Q: Methionine stands out at this site on a copper-binding protein from Pseudomonadota, recurring across its strands and a loop. The binder is a nanobody, numbered sequentially along its chain rather than by an antibody scheme.

Target: MQKRLALAALAATLWLGTVHAQGDDYTDGEVRKVDKANGKITLKHGEIRNLDMPGMTMVFTVTNKAQLDQVQPGDKVSFKAASEGGKMVVIDLRAADVAAKP

Starting nanobody: QVQLVESGGGSVQPGGSLRLSCVVSGYTFRIEQMGWFRQVPGKGLEWVSGIETETGETYYADSVKGRFTISQDNAKNTVYLQMNSLKPEDTAMYYCAAVVDEDGDGALDQYWGKGTQVTVSS

This is the structural model for those sequences.
């Protein structure tokens, strides 16, 4: 029985309320597993409004597999998800610091 | 190897009820989440309902709130979806999914059943 309690140690950062990700479809998450060979990522994520999904853990297929080279388990990310065919997919994946850029 | 088996699908008239079951078998350290998804042929996969297995906290898509109830029997590694007031738009293949910590190291994986068909028609 092992439960990871990943406390949000970054609560002290100054987001100032003026910085937000492009578009309303981006979601914050934590990487739990990366499967580069199959182009998949396991994310513990917040609410995904465009898919009517609450915070949960989900395995996604990543459309741009090159983005998987920049993340590892434990990383905080911002991502855009969609439902395509019979799959839940990540169509854009960014490190959380990069997501604040625009 | 974790396996999920759904049952309880079938045909009903609009306004009817069905109860789906999903039994989890095989070795795993811990099941963290269970949930239901559905897919209409030619459309994308849609999340329906979920449950956090340790806390019992339940969640529902807006399209099913008030009509569907997810529950669990942890002694049997089973999750249920009670579906009431069924509508033709609820017609779909329903899949059970489980998020598991197989080895106890927090590297979570997700497993899926093969699905059970629900058909709501006159």
């Amino acid at each position: 029985m092992q439960k990871r309690l990943a406390l949000a140690a970054l609560a002290a950062t100054l987001w100032l309320g003026t910085v937000h990700a492009q578009g309303d479809d981006y979601t914050d998450g934590e990487v739990r597993k990366v499967d580069k060979a199959n182009g998949k990522i396991t994310l513990k994520h917040g609410e995904i409004r465009n898919l009517d999904m609450p915070g949960m853990t989900m395995v996604f297929t990543v459309t741009n597999k090159a983005q998987l080279d920049q993340v590892q388990p434990g990383d905080k990310v911002s991502f855009k998800a969609a439902s395509e065919g019979g799959k839940m997919v990540v169509i854009d994946l960014r490190a959380a610091d990069v997501a604040a850029k625009p | 190897q974790v396996q999920l088996v759904e049952s309880g699908g079938g045909s009903v008239q609009p306004g009817g009820s069905l109860r789906l079951s999903c039994v989890v078998s095989g070795y795993t350290f811990r099941i963290e989440q269970m949930g239901w998804f559905r897919q209409v042929p030619g459309k994308g996969l849609e999340w329906v309902s979920g449950i956090e297995t340790e806390t019992g906290e339940t969640y529902y898509a807006d399209s099913v709130k008030g009509r569907f109830t997810i529950s669990q029997d942890n002694a049997k590694n089973t999750v249920y979806l009670q579906m009431n007031s069924l509508k033709p738009e609820d017609t779909a293949m329903y899949y059970c999914a489980a998020v598991v910590d197989e080895d106890g190291d927090g590297a979570l994986d997700q497993y899926w059943g093969k699905g059970t068909q629900v058909t709501v028609s006159s």

How do they meet?

A: The nanobody's framework covers the methionines, while CDR3 lies along target R32, K33, T42, T57 and V59. All structures and binding effects here are computed predictions, not laboratory measurements. Each trial alters the template, meaning the best design so far.

Q: What do the binder replacements R30→G, D101→E and L108→D do?

A: Predicted affinity is far lower, and no reliable pose emerges. Of these positions, only L108 has steady contacts in the template, resting against target R32 and T57 with a backbone hydrogen bond to T42. A short, charged aspartate probably fills that space poorly, though its effect isn't isolated.

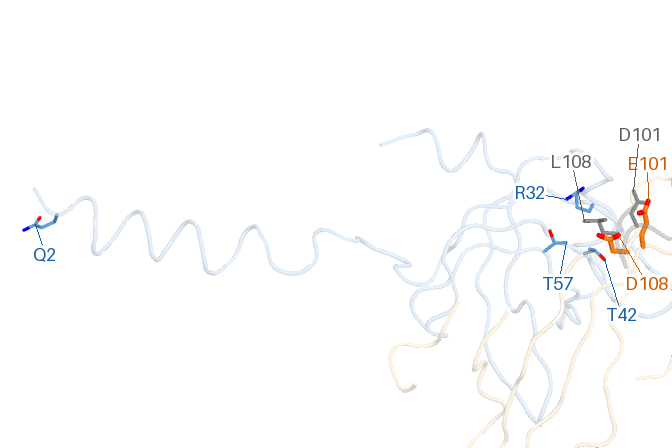
L108→D and D101→E, with old side chains gray, new ones orange, and target Q2, R32, T42 and T57 blue. Here and below, any dashes link polar atoms that lie close in one sampled model; the discussion ignores those that don't recur across predictions.

Q: And R30→V, E32→Y and V99→H?

A: That variant comes out far behind in the prediction, with its placement uncertain. The two CDR1 positions have no lasting contacts to lose, whereas V99 sits against target T57. Histidine may crowd that spot, but any of the three could be responsible.

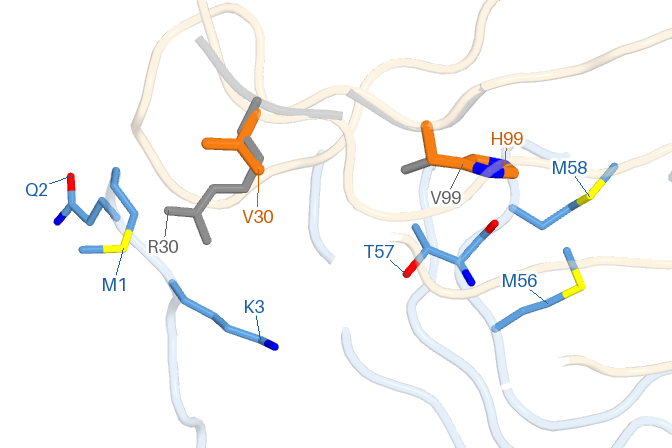
V99→H and R30→V, overlaid on the template's pose, with target residues including M56, T57 and M58.

Q: What about G104→S in CDR3?

A: The modelled interaction gets weaker. Neither residue consistently touches the target, so contacts don't explain it. The loop may need glycine's backbone freedom.

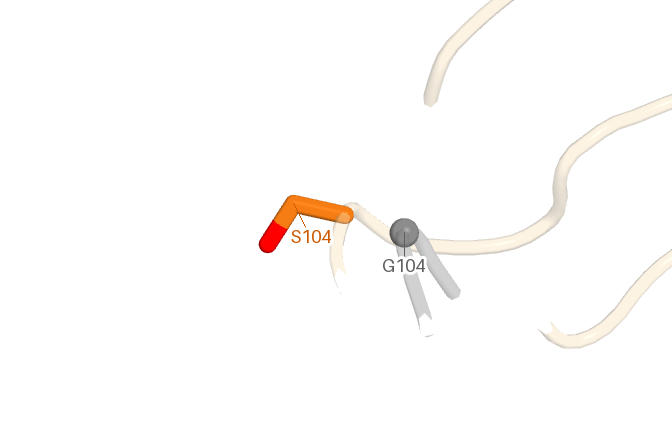
G104→S, with the template overlaid on the new pose and no target residue near enough to draw.

Q: How does D109→Y fare?

A: It falls far behind in the prediction and finds no dependable pose. Binder D109, in CDR3, lies against target K33 and forms a salt bridge with it. Neutral tyrosine cannot supply that charge pairing, a likely cause.

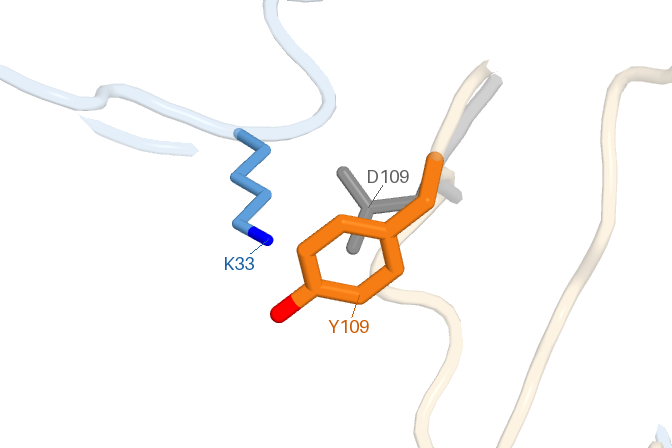
D109→Y, overlaid on the template's pose, beside target K33.

Q: And A107→L, in the same loop?

A: Predicted affinity is about the same, so the template stays. Alanine only grazes target R32, while leucine reaches K33, without evident benefit.

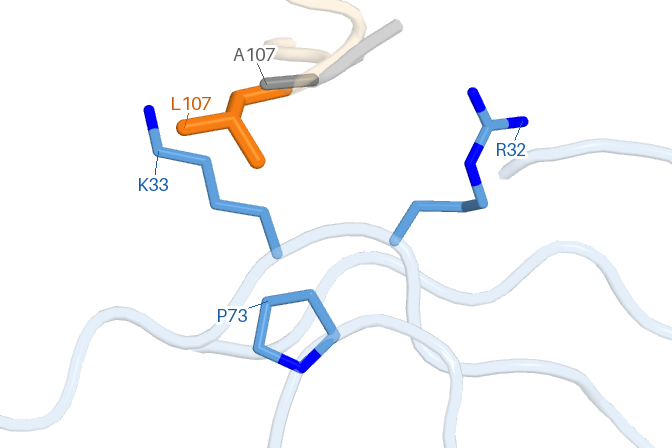
A107→L with target R32, K33 and P73.

Q: What does L108→Q do?

A: The modelled interaction gets much weaker, leaving no trustworthy pose. Glutamine is close to leucine in size but polar, which suggests that target T57 and the hydrocarbon stem of R32 prefer a nonpolar neighbor.

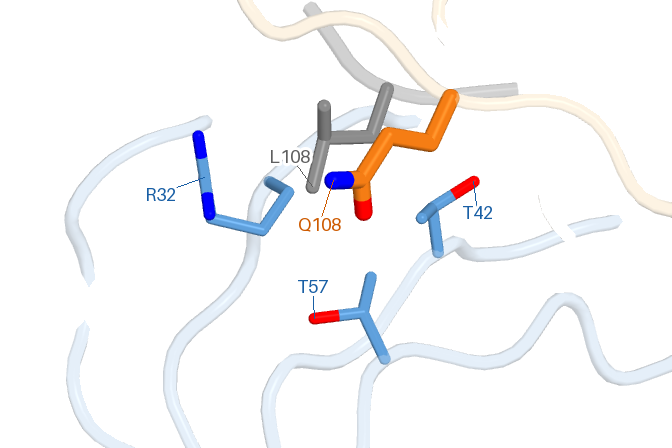
L108→Q with target R32, T42 and T57.

Q: What about F29→A, E54→L and D101→E, one in each CDR?

A: Together they lower predicted affinity. None holds a target contact before or after, so the interface offers no explanation.

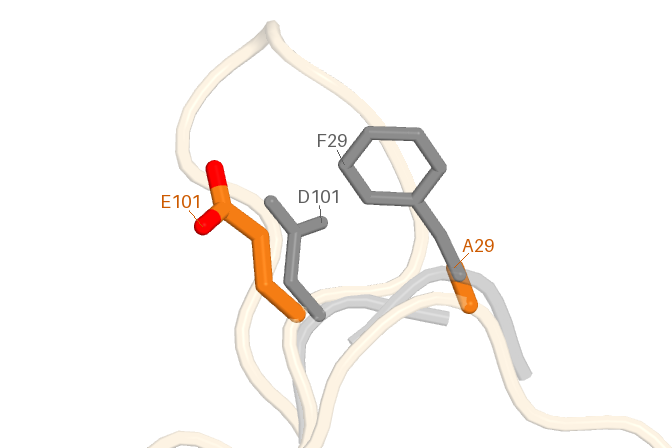
F29→A and D101→E, with the template overlaid on the new pose and no target residue in range.

Q: And E52→K in the binder's CDR2?

A: It comes out ahead in the prediction and becomes the template. Neither side chain steadily touches the target. Reversing the charge might improve longer-range electrostatics or loop shape, but that is conjecture.

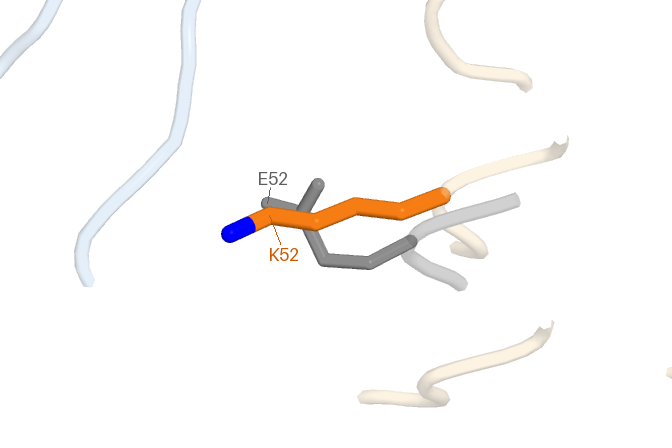
E52→K, with no target residue close enough to show.

Q: With that lysine in place, what does Q33→H in CDR1 do?

A: Predicted affinity is lower. In this template, glutamine leans on target M56 and hydrogen-bonds to the T57 backbone. Histidine keeps the bond but loses M56, perhaps because its ring is less adaptable. Binder D62 also loses contact with target D52, and binder G106 its backbone hydrogen bond to target R32.

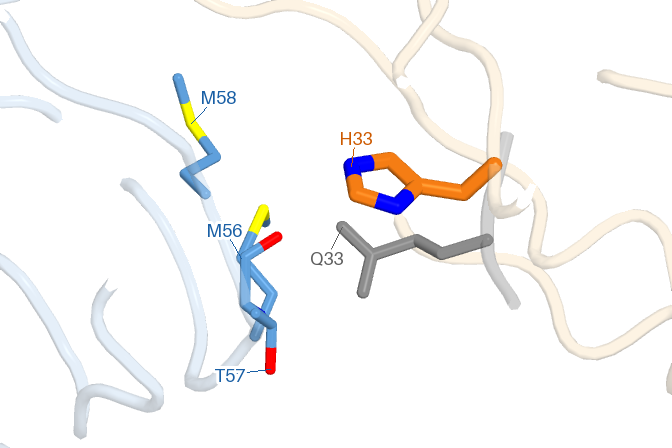
Q33→H with target M56, T57 and M58.

Q: How about A107→P, D109→G and Q110→M in CDR3?

A: The modelled interaction gets far weaker. Proline skims target K33 as alanine does, but glycine gives up the salt bridge there. Methionine lies against target M58 and V59 without glutamine's hydrogen bond to the V59 backbone, and binder G106 loses its bond too. These polar losses plausibly add up.

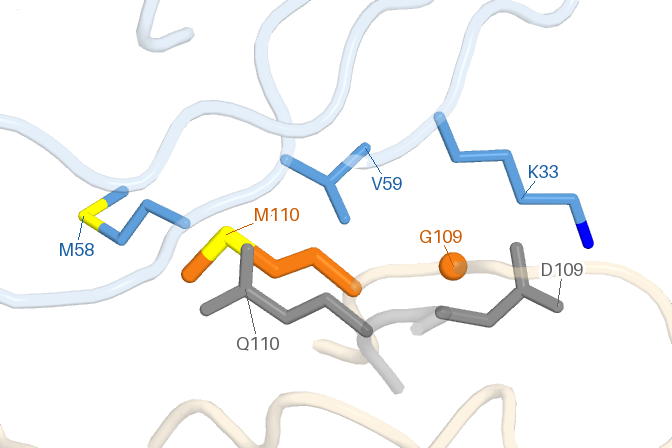
Q110→M and D109→G with target K33, M58 and V59.

Q: And Q110→L alone?

A: Predicted affinity is much lower, with no convincing pose. Leucine's side chain cannot hydrogen-bond to the backbone of target V59, so glutamine's amide seems to be an anchor that nonpolar contact doesn't replace.

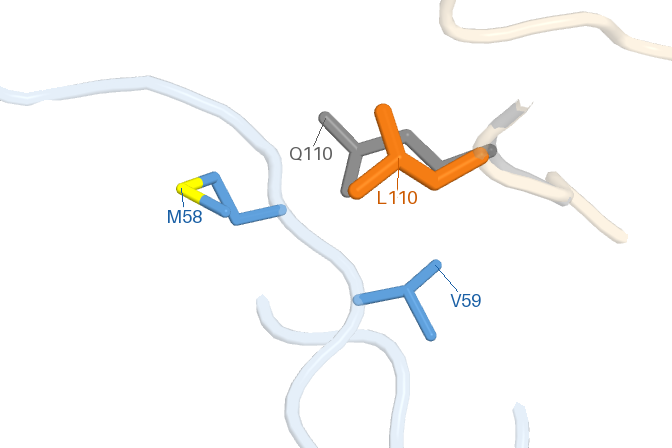
Q110→L, overlaid on the template's pose, with target M58 and V59.

Q: What happens with A107→I?

A: It lands far behind in the prediction. Isoleucine presses on target K33, which alanine only brushes, but binder Q33 loses target M56 and binder G106 loses its bond to target R32. Since the earlier template tolerates leucine, branching next to the backbone may be the problem.

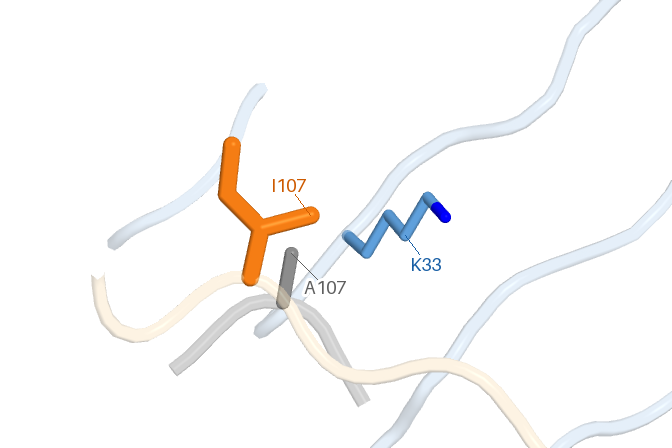
A107→I beside target K33.

Q: And A107→P by itself?

A: The modelled interaction is much weaker. Proline settles against target D35, and the same M56 and R32 contacts disappear. Like isoleucine, it restricts the backbone and may bend CDR3 out of register.

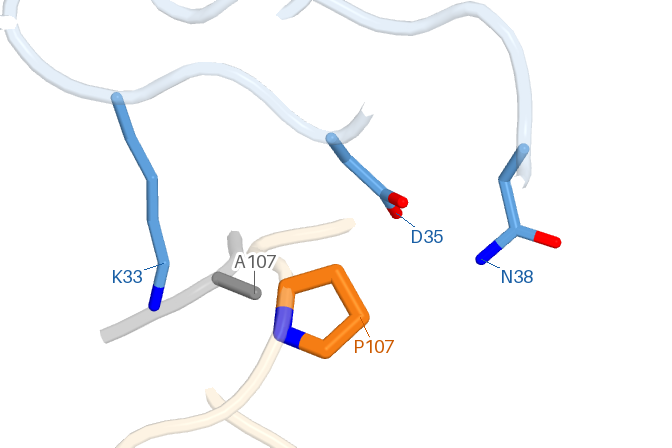
A107→P, with the template overlaid on the new pose, near target K33, D35 and N38.

Q: What about Y59→H in CDR2, with L108→Y and D109→E?

A: This trial comes out behind in the prediction, although much survives. Histidine still meets target P54. Tyrosine keeps target T57 and the backbone bond to T42, and now rests on T42 as well. Glutamate retains the salt bridge but not the close fit against target K33, which binder A107 now contacts more fully. Binder Q33 loses target M56. No single replacement can be blamed.

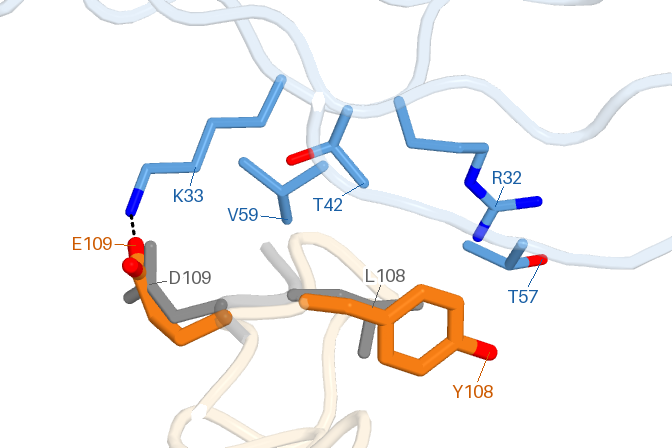
L108→Y and D109→E with target R32, K33, T42, T57 and V59.

Q: And Q33→E, D103→Y and A107→Q?

A: Predicted affinity is higher, and all three enter the template. Glutamate keeps the hydrogen bond to target T57's backbone and adds one to its side chain, while leaving M56. Binder Q107 lies along target K33, Y103 makes no steady contact, like the aspartate before it, and framework W112 regains a contact with target M58. A carboxylate suits threonine's hydroxyl, but the credit belongs to the set.

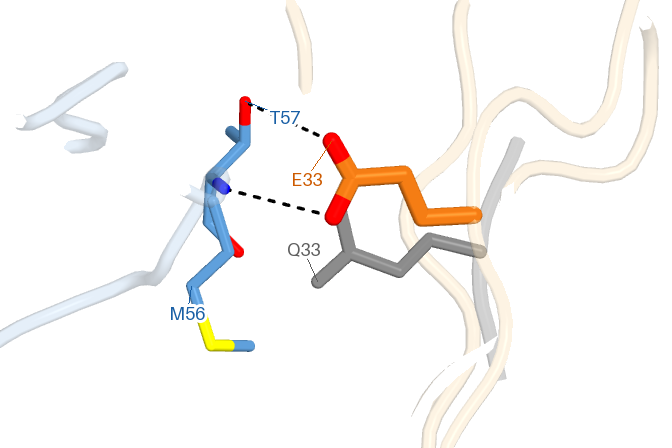
Q33→E with target M56 and T57.

Q: From there, what do E33→R, G106→P and D109→E do?

A: The modelled interaction gets far weaker, and the pose is unresolved. Arginine cannot accept hydrogen bonds from target T57 as glutamate can, proline may distort the backbone that meets target R32, and a longer acid may fit target K33 less well. Any of these could contribute.

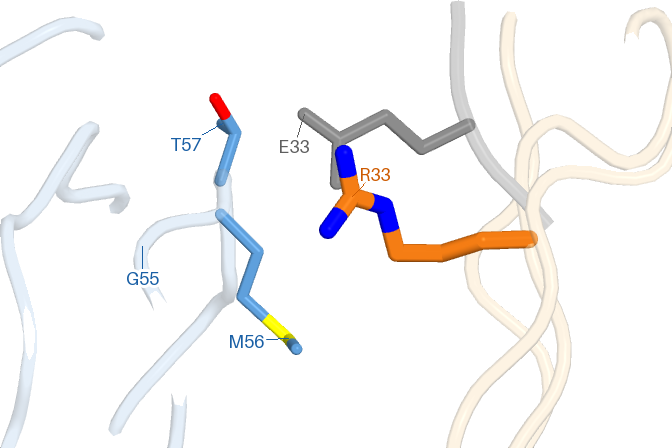
E33→R with target G55, M56 and T57.

Q: How does D109→P turn out?

A: It trails far behind in the prediction, without a credible pose. Proline removes the charge that pairs with target K33 and probably constrains the loop too.

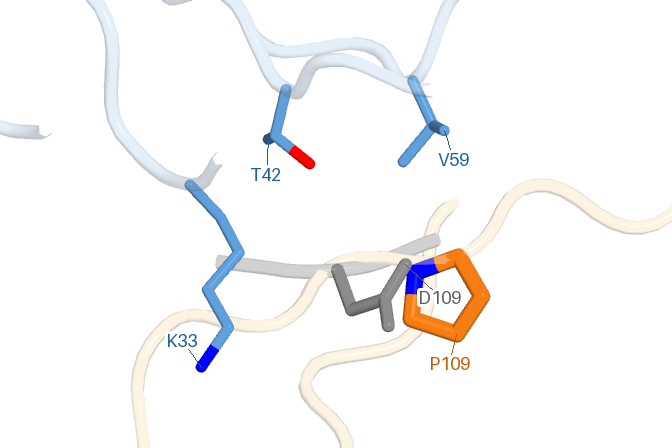
D109→P with target K33, T42 and V59.

Q: And G106→A, L108→F and Q110→L?

A: Predicted affinity is far lower. Phenylalanine still covers target R32 and T57, and leucine covers M58 and V59. However, hydrogen bonds vanish at every changed position: from 106 to target R32, from 108 to R32 and T42, and from 110 to V59. Surface contact alone appears insufficient.

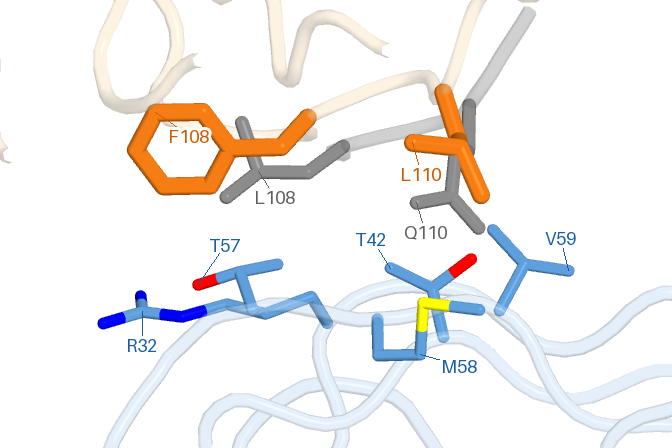
L108→F and Q110→L with target R32, T42, T57, M58 and V59.

Q: Which design is best overall?

A: The one carrying Q33→E, E52→K, D103→Y and A107→Q. It comes out far ahead of the start in the prediction, with moderate confidence in its interface.

Final nanobody: QVQLVESGGGSVQPGGSLRLSCVVSGYTFRIEEMGWFRQVPGKGLEWVSGIKTETGETYYADSVKGRFTISQDNAKNTVYLQMNSLKPEDTAMYYCAAVVDEYGDGQLDQYWGKGTQVTVSS

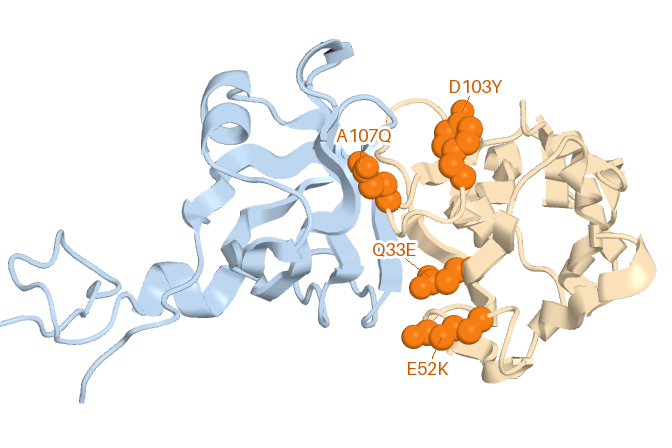
The final complex, with the target pale blue, the binder pale orange and side chains that differ from the start as orange spheres.

Q: What does this target want from a binder?

A: The predictions favor a nonpolar cover for its methionines beside well-placed polar contacts. Binder F37, L45, W47 and W112 together cover target M53, M56, M58 and M88, though no trial varies them. Binder Y59 rests on target P54, and binder V99 on target T57.

In CDR3, they favor leucine at 108 against target R32 and T57, aspartate at 109 for target K33, and glutamine at 110 for the target V59 backbone. Glycine is preferred at 104. Glycine at 106, glutamine at 107 and a hydrogen-bond acceptor such as glutamate at binder 33 also look suitable, though that evidence comes largely from combined replacements. Lysine at binder 52 helps the prediction for reasons the contacts don't reveal.

They disfavor aspartate or glutamine at 108, losing the charge at 109, a nonpolar side chain at 110, and isoleucine or proline at 107.